User: The target is a DUF4157 domain-containing protein from Vibrio.

Target sequence: MPLAIEFVYNNEKHALENGTPLLPQYMEIAQRVGIKHPEKVRLLYVDKLPMPKNDSLKFQMERLGLDSPYLAGMTYGYGIYIKHSAKGDKLLLSHELIHVRQAEELGLEASPVSTFCN

Starting nanobody, numbered sequentially: EVQLQASGGGLVQAGGSLRLSCAASGSTSNIDYRAWYRQSPGKERELVAKSAGGSTTYADSVKGRFTISNDAAKNTVDLQMNSLKPEDTAVYYCNARQSRIVFMGSIVKNVWGQGTQVTVSS

In silico complex, binder last:
């Protein structure tokens, strides 16, 4: 699964380089959710969420429902991607912050390998 | 899929009351909240009232005058509008937000009913 790990790391890196830190109200939510390093979170608004080019990885993402036109947010480690059309949706952002906490607890590599290999 | 049908709009004199109703049909699972918005000519659509489980939220301009209520048996969300002012004149829209958690992400769908006109005369 090196392509799955690479996809996740590349998307996190891109968000960390081009995204913005959490606004104060979202920092409060991140702390309540249990994120240990909320200062590392970067938020990136996009027209389209990243999709892999590799056919096998695309199939695995489709099996998990990640090809839906209603997919509004995705989280890769500390990198949160949100569609422009969903900007300002606090419930959405709160959920993506839970995905950040999960990545902190499980490690970025362990979570994608476990899911994509199953 | 959820479908929303709004009703109850009309013309009323200032100080009067109206009750709007929003019926939901189809798949109503995974609804995070139901809400009423309004849009006056030349303005952006604004939140009027939101009902999320047992919690309610109101725009400052309508607090104390408007009440949002759920009827789970009829699958409706009503907006009781009292002490109406000319400034409340707008097209009123009901909304439901559905969401589903997926691996590493979130699916969000906002469903809108057709608008119903409320006109408050002086």

Model: The structures and binding outcomes here are all predictions, with no measurements behind them.

User: Give me a call on the binder change Ile101Arg/Ser106Thr: keep, cut, or indifferent?

Model: Keep; predicted binding improves, making this the running best. Arg101 still lies against target His95 and also reaches Ile98. Thr106 preserves serine's hydrogen bonds to target Ala72, Gly73 and Glu96, and adds packing against Leu92 and His95, probably through its extra methyl. Either change could be responsible.

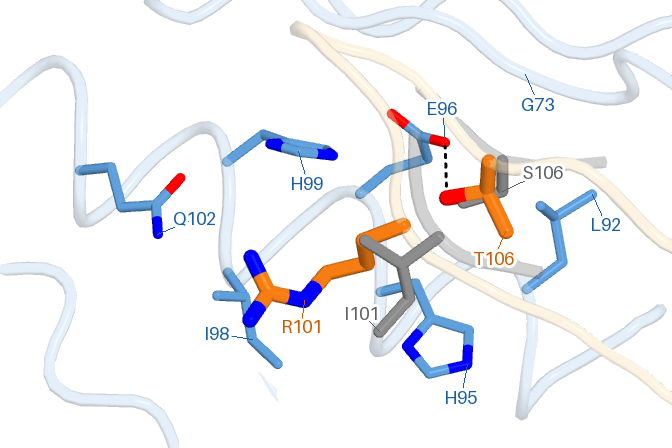
Ile101Arg/Ser106Thr near target Leu92, His95, Glu96 and Ile98, with old side chains gray, new ones orange and target residues blue. Throughout, dashed lines are the polar contacts of just the one model drawn; the text counts only contacts that most of the models share.

User: Is complex formation favoured or disfavoured by Phe103Pro/Met104Tyr?

Model: Favoured, in the prediction, and this becomes the running best. Pro103 touches less of the target than phenylalanine but may stiffen the CDR3 loop. Tyr104 keeps methionine's backbone pairing with target Thr75, extends the hydrophobic packing to Leu3, Leu64 and Leu66, and hydrogen-bonds to the Leu3 backbone.

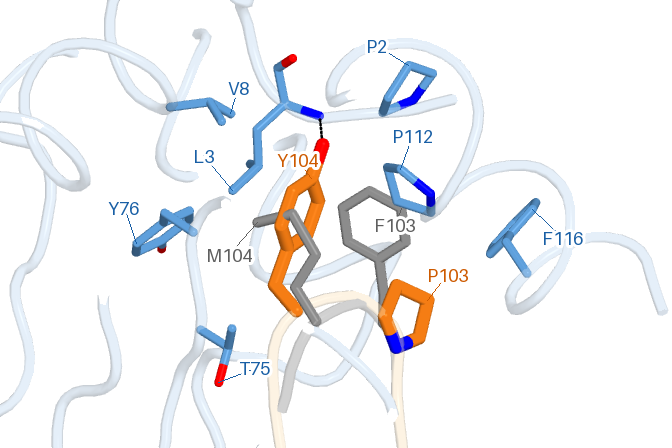
Phe103Pro/Met104Tyr near target Leu3, Val8, Thr75 and Tyr76.

User: State how Asp32Arg/Tyr104Arg alters the interaction.

Model: The predicted interaction is greatly diminished. Residue 32 touches target Leu91 either way, but Arg104 loses tyrosine's contacts with target Leu3, Leu64, Leu66, Tyr76 and Pro112. A charge probably suits this hydrophobic pocket poorly.

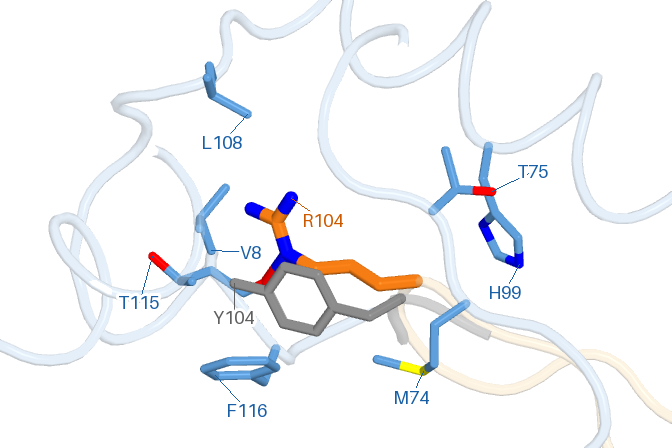
Tyr104Arg near target Val8, Thr75 and Phe116.

User: Keep or cut Pro103Ala/Gly105Phe?

Model: Cut; predicted binding is far worse, with no reliable docking. In the running best, Gly105 hydrogen-bonds through its backbone to target His99, and a ring may not fit there.

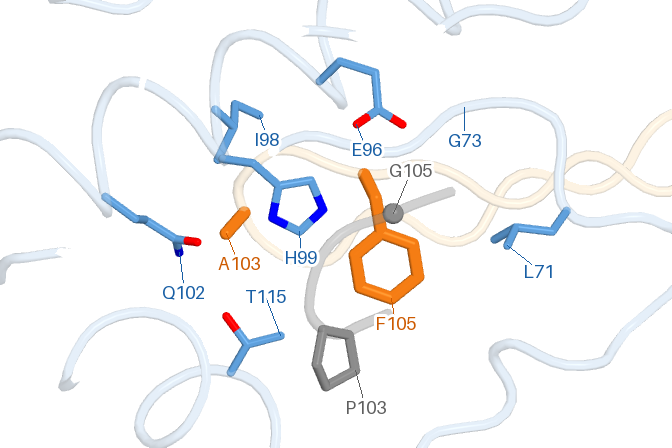
Pro103Ala/Gly105Phe overlaid on the earlier pose, near target Glu96, His99 and Thr115.

User: Does Pro103Gln/Gly105Arg favour the complex?

Model: It is strongly disfavoured in the model, which finds no convincing arrangement. Polar glutamine replaces proline's packing against target Leu64 and Thr115, while arginine may crowd the glycine site.

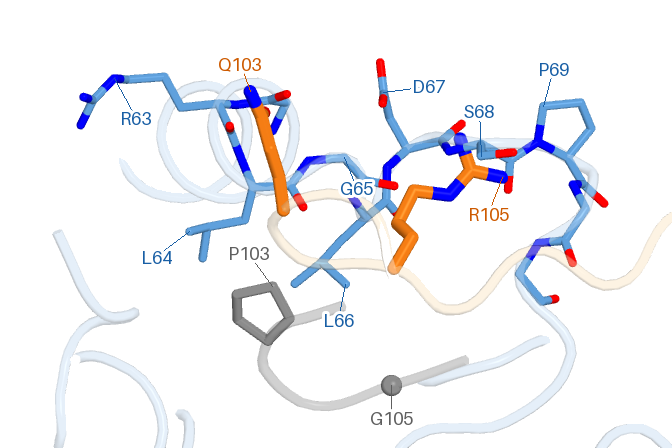
Pro103Gln/Gly105Arg overlaid on the earlier pose, near target Leu64, Leu66 and Leu71.

User: How does Gly105Asn/Ile107Leu alter the interaction?

Model: The computed interaction is greatly diminished, and the placement is uncertain. Leucine resembles Ile107, which rests on target Tyr70 and Leu71, so losing glycine is the likelier cause.

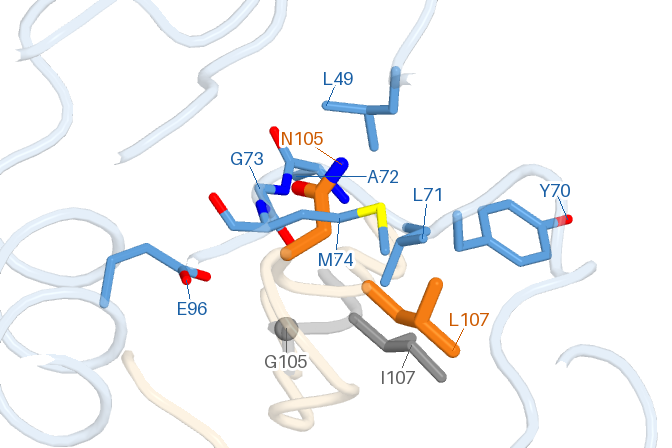
Gly105Asn/Ile107Leu overlaid on the earlier pose, near target Tyr70, Leu71 and Gly73.

User: What is your call on Arg97His/Ser99Asp?

Model: Cut; predicted binding worsens sharply. His97 trades arginine's salt bridge with target Asp89 for a hydrogen bond. Asp99 loses serine's bond to target His95 and brings a negative charge close to Asp89, where repulsion is likely.

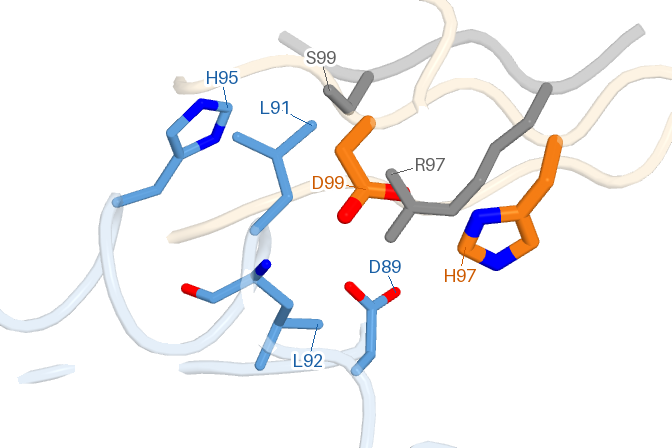
Arg97His/Ser99Asp near target Asp89, Leu91 and His95.

User: Is complex formation favoured by Val102Trp/Ile107Arg?

Model: It is predicted to be heavily disfavoured, without a dependable pose. Tryptophan may be too bulky for Val102's place, where the backbone bonds to target His99. Arginine may also be a poor substitute for isoleucine against target Tyr70 and Leu71.

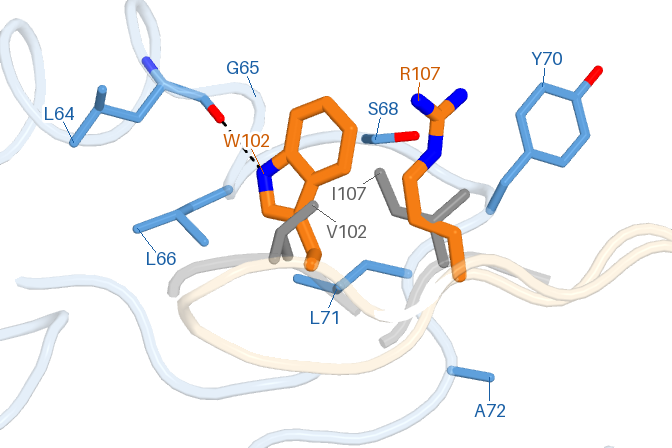
Val102Trp/Ile107Arg near target Leu66, Tyr70 and Leu71.

User: State the effect of Tyr104Ser/Gly105Arg.

Model: The modelled interaction is much weaker, and no trustworthy complex emerges. Serine probably underfills tyrosine's pocket around target Val8 and Tyr76, and the glycine is lost too.

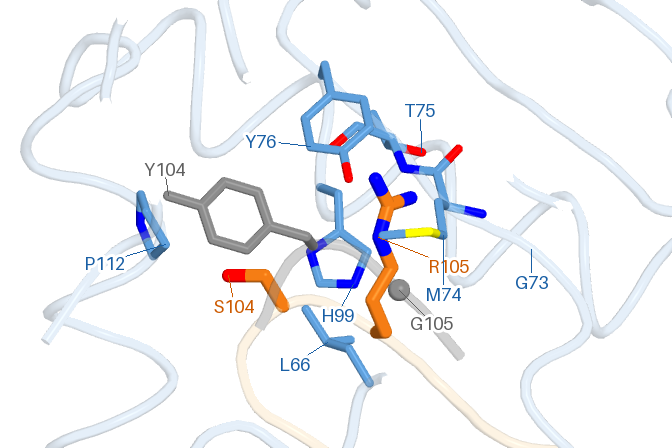
Tyr104Ser/Gly105Arg overlaid on the earlier pose, near target Tyr76, His99 and Pro112.

User: Arg101Ser/Tyr104Met: keep, cut, or indifferent?

Model: Indifferent; predicted binding is about flat, so the running best stands. Met104 still packs against target Val8 and Tyr76, suggesting that another large hydrophobic residue can serve. Ser101 only grazes target His99, and binder Ser99 loses its bond to target His95. The contacts don't explain why these losses cost so little.

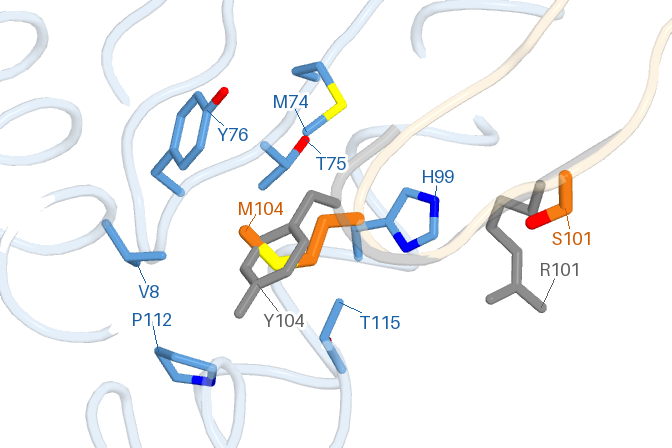
Arg101Ser/Tyr104Met near target Val8, Met74, Tyr76 and His99.

User: Is the complex favoured or disfavoured by Arg97Tyr/Val102Ile?

Model: Favoured, by prediction, and this mutant becomes the running best. Tyr97 replaces the salt bridge to target Asp89 with a hydrogen bond and packs against both Asp89 and Leu91. The slightly larger Ile102 reaches target Gly65 and Leu66, and binder Arg101 gains a hydrogen bond to target His95. A closer fit plausibly outweighs the lost charge pair.

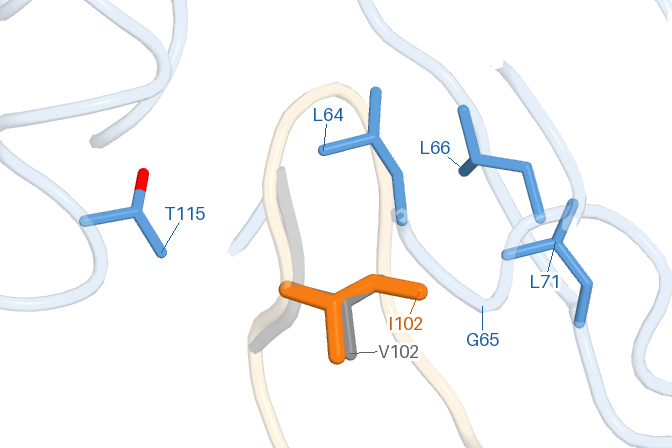
Val102Ile near target Leu64, Gly65 and Leu66.

User: How does Ser99Gly/Arg101Ile affect the interaction?

Model: The predicted interaction is greatly diminished. Both residues lose their hydrogen bonds to target His95, although Ile101 still packs there. Since Arg101Ser/Tyr104Met tolerates similar losses, added flexibility from glycine may contribute.

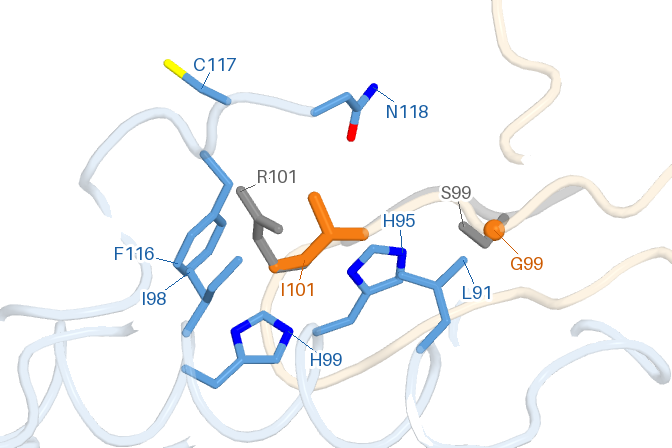
Ser99Gly/Arg101Ile near target His95, Phe116 and Asn118.

User: Give me a call on Arg101Ala/Gly105Phe.

Model: Cut; predicted binding is far worse, and the binder sits differently. Ala101 makes no lasting contact. Phe105 moves against target Val8, Leu64 and Tyr76, where binder Tyr104 normally lies, which suggests the ring cannot fit at the glycine site.

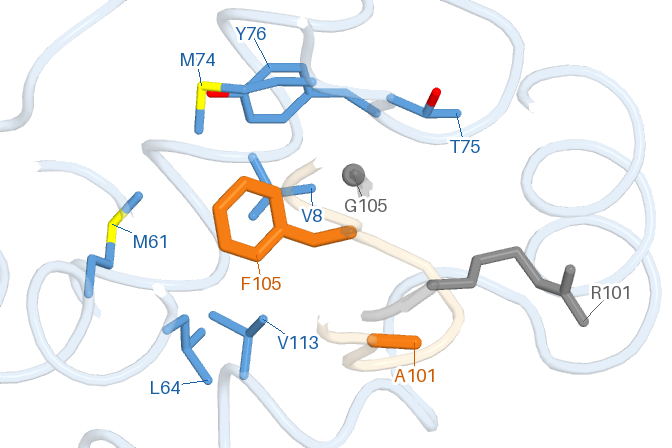
Arg101Ala/Gly105Phe with the old binder overlaid on the new pose, near target Val8, Leu64 and Tyr76.

User: Does Tyr97Trp/Gly105Asp favour complex formation?

Model: The model strongly disfavours it and cannot place the binder reliably. Tryptophan lacks tyrosine's hydroxyl for bonding to target Asp89, and aspartate may both crowd the glycine site and repel target Glu96.

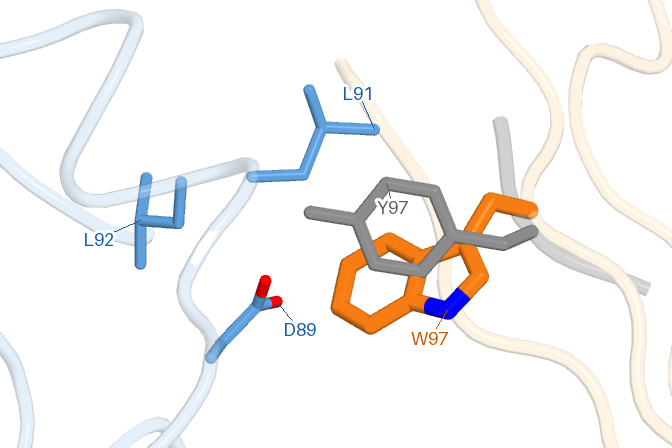
Tyr97Trp overlaid on the earlier pose, near target Asp89, Leu91 and Leu92.

User: State how Tyr104Phe/Thr106Arg alters the interaction.

Model: It is greatly diminished in the prediction. Phe104 stays in the pocket but loses target Leu64 and Leu66. Arg106 keeps the backbone pairing with target Ala72 and Gly73 but loses the hydrogen bonds to Glu96, despite its opposite charge. With methionine tolerated at 104, arginine is the stronger suspect.

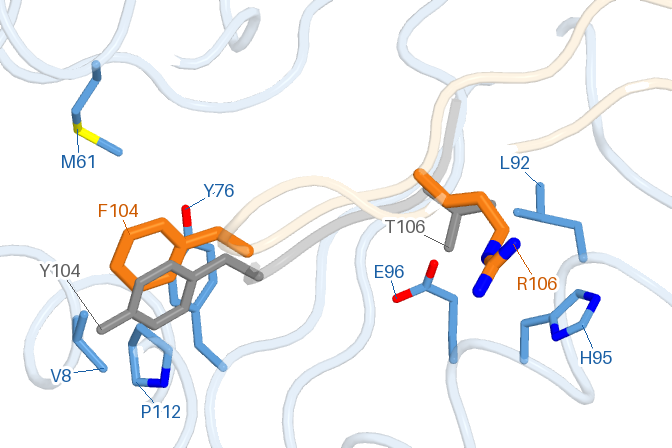
Tyr104Phe/Thr106Arg near target Val8, Tyr76, His95 and Glu96.

User: Keep or cut Tyr33Phe/Ile102Glu?

Model: Cut; computed binding is far worse, with no credible docking. Tyr33 only brushes target Leu91, so the likelier problem is a charge replacing isoleucine against target Gly65 and Leu66.

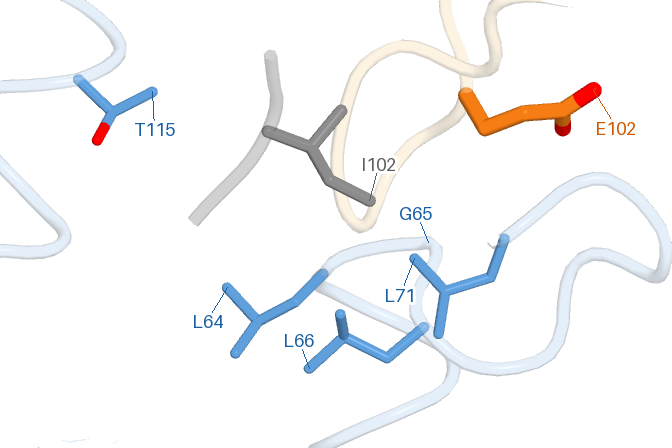
Ile102Glu overlaid on the earlier pose, near target Gly65, Leu66 and Leu71.

User: Is the complex favoured by Tyr104Asn/Thr106Phe?

Model: It is strongly disfavoured in the model, and its geometry is unresolved. Asparagine is small and polar for tyrosine's hydrophobic pocket, while phenylalanine lacks threonine's hydroxyl for target Glu96. Either could be the cause.

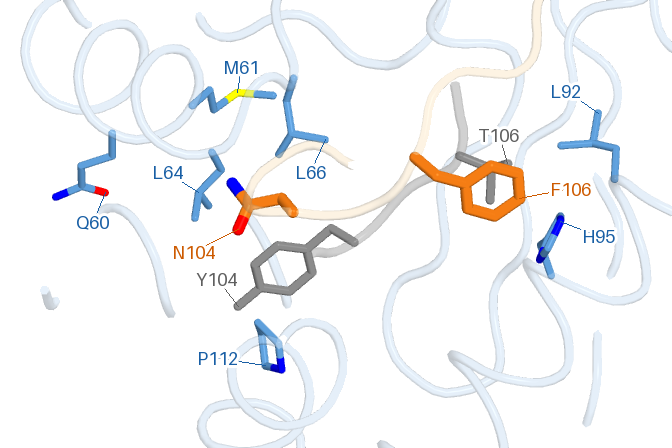
Tyr104Asn/Thr106Phe overlaid on the earlier pose, near target Leu64, Leu92 and His95.

User: What does Tyr97Arg/Thr106Ala do to the interaction?

Model: The predicted interaction is diminished. Arg97 restores the salt bridge to target Asp89 but no longer packs against it. Ala106 keeps its backbone bonds yet loses the side-chain bond to target Glu96 and the contact with Leu92. Both changes may contribute.

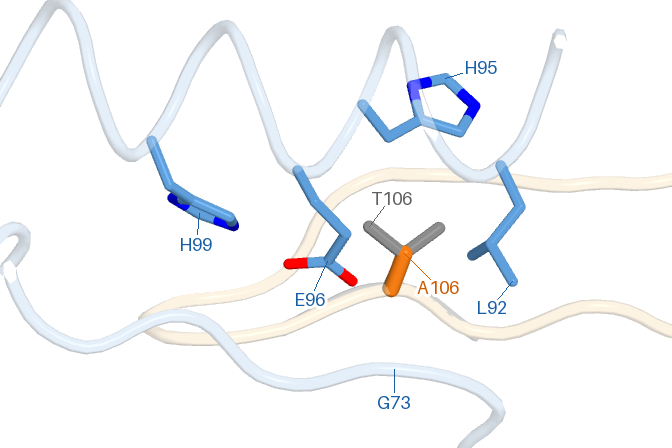
Thr106Ala near target Leu92, His95 and Glu96.

User: What is your call on Arg101Phe/Gly105Asn?

Model: Cut; predicted binding worsens sharply, with no dependable pose. Phenylalanine cannot reproduce arginine's hydrogen bonds to target His95 and Asn118, and replacing Gly105 probably disturbs the loop again.

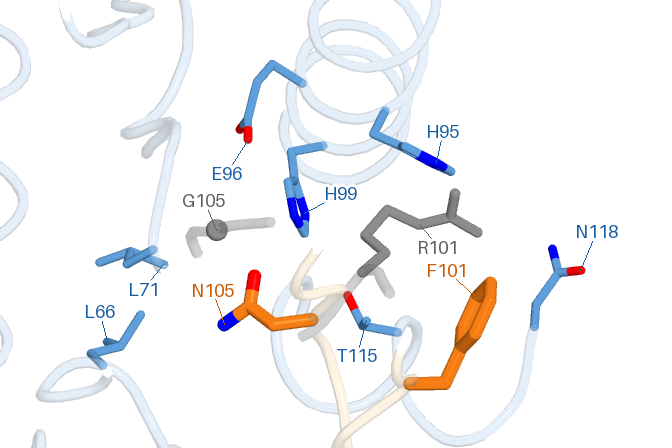
Arg101Phe/Gly105Asn overlaid on the earlier pose, near target His95, His99 and Asn118.

User: Which design is best overall, and what does this target want?

Model: The best carries Arg97Tyr/Ile101Arg/Val102Ile/Phe103Pro/Met104Tyr/Ser106Thr. It is predicted to bind far better than the start, with moderate confidence in the interface.

Final sequence: EVQLQASGGGLVQAGGSLRLSCAASGSTSNIDYRAWYRQSPGKERELVAKSAGGSTTYADSVKGRFTISNDAAKNTVDLQMNSLKPEDTAVYYCNAYQSRRIPYGTIVKNVWGQGTQVTVSS

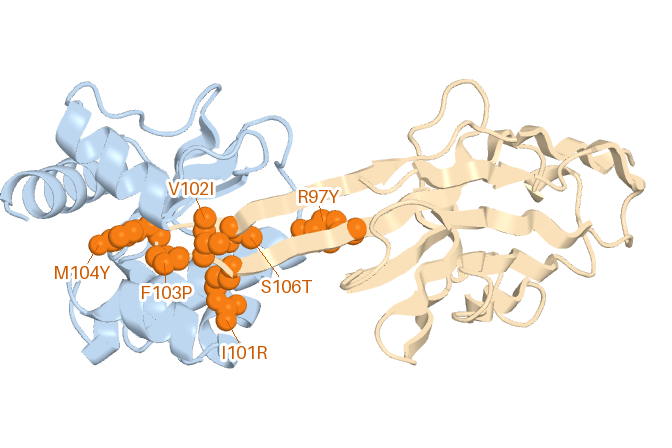
The final complex, with the target pale blue, the binder pale orange and side chains that differ from the start as orange spheres.

The predictions favour a CDR3 whose backbone pairs with target Tyr70, Ala72, Gly73 and Thr75. Binder position 104 wants a large hydrophobic residue, tyrosine or methionine, against target Val8 and Tyr76. Position 105 wants glycine, and 106 a small hydroxyl side chain, preferably threonine, for target Glu96. Binder Ile102, Pro103 and Ile107 supply nonpolar packing, Tyr97 meets target Asp89 and Leu91, and binder Ser99 and Arg101 bond to target His95, though the arginine appears dispensable.

The predictions argue against any side chain at 105, bulk at 106, charge at 102, 104 or 107, small polar residues at 104, and an acid near target Asp89. Because the changes all come in pairs, each single-position preference remains an inference.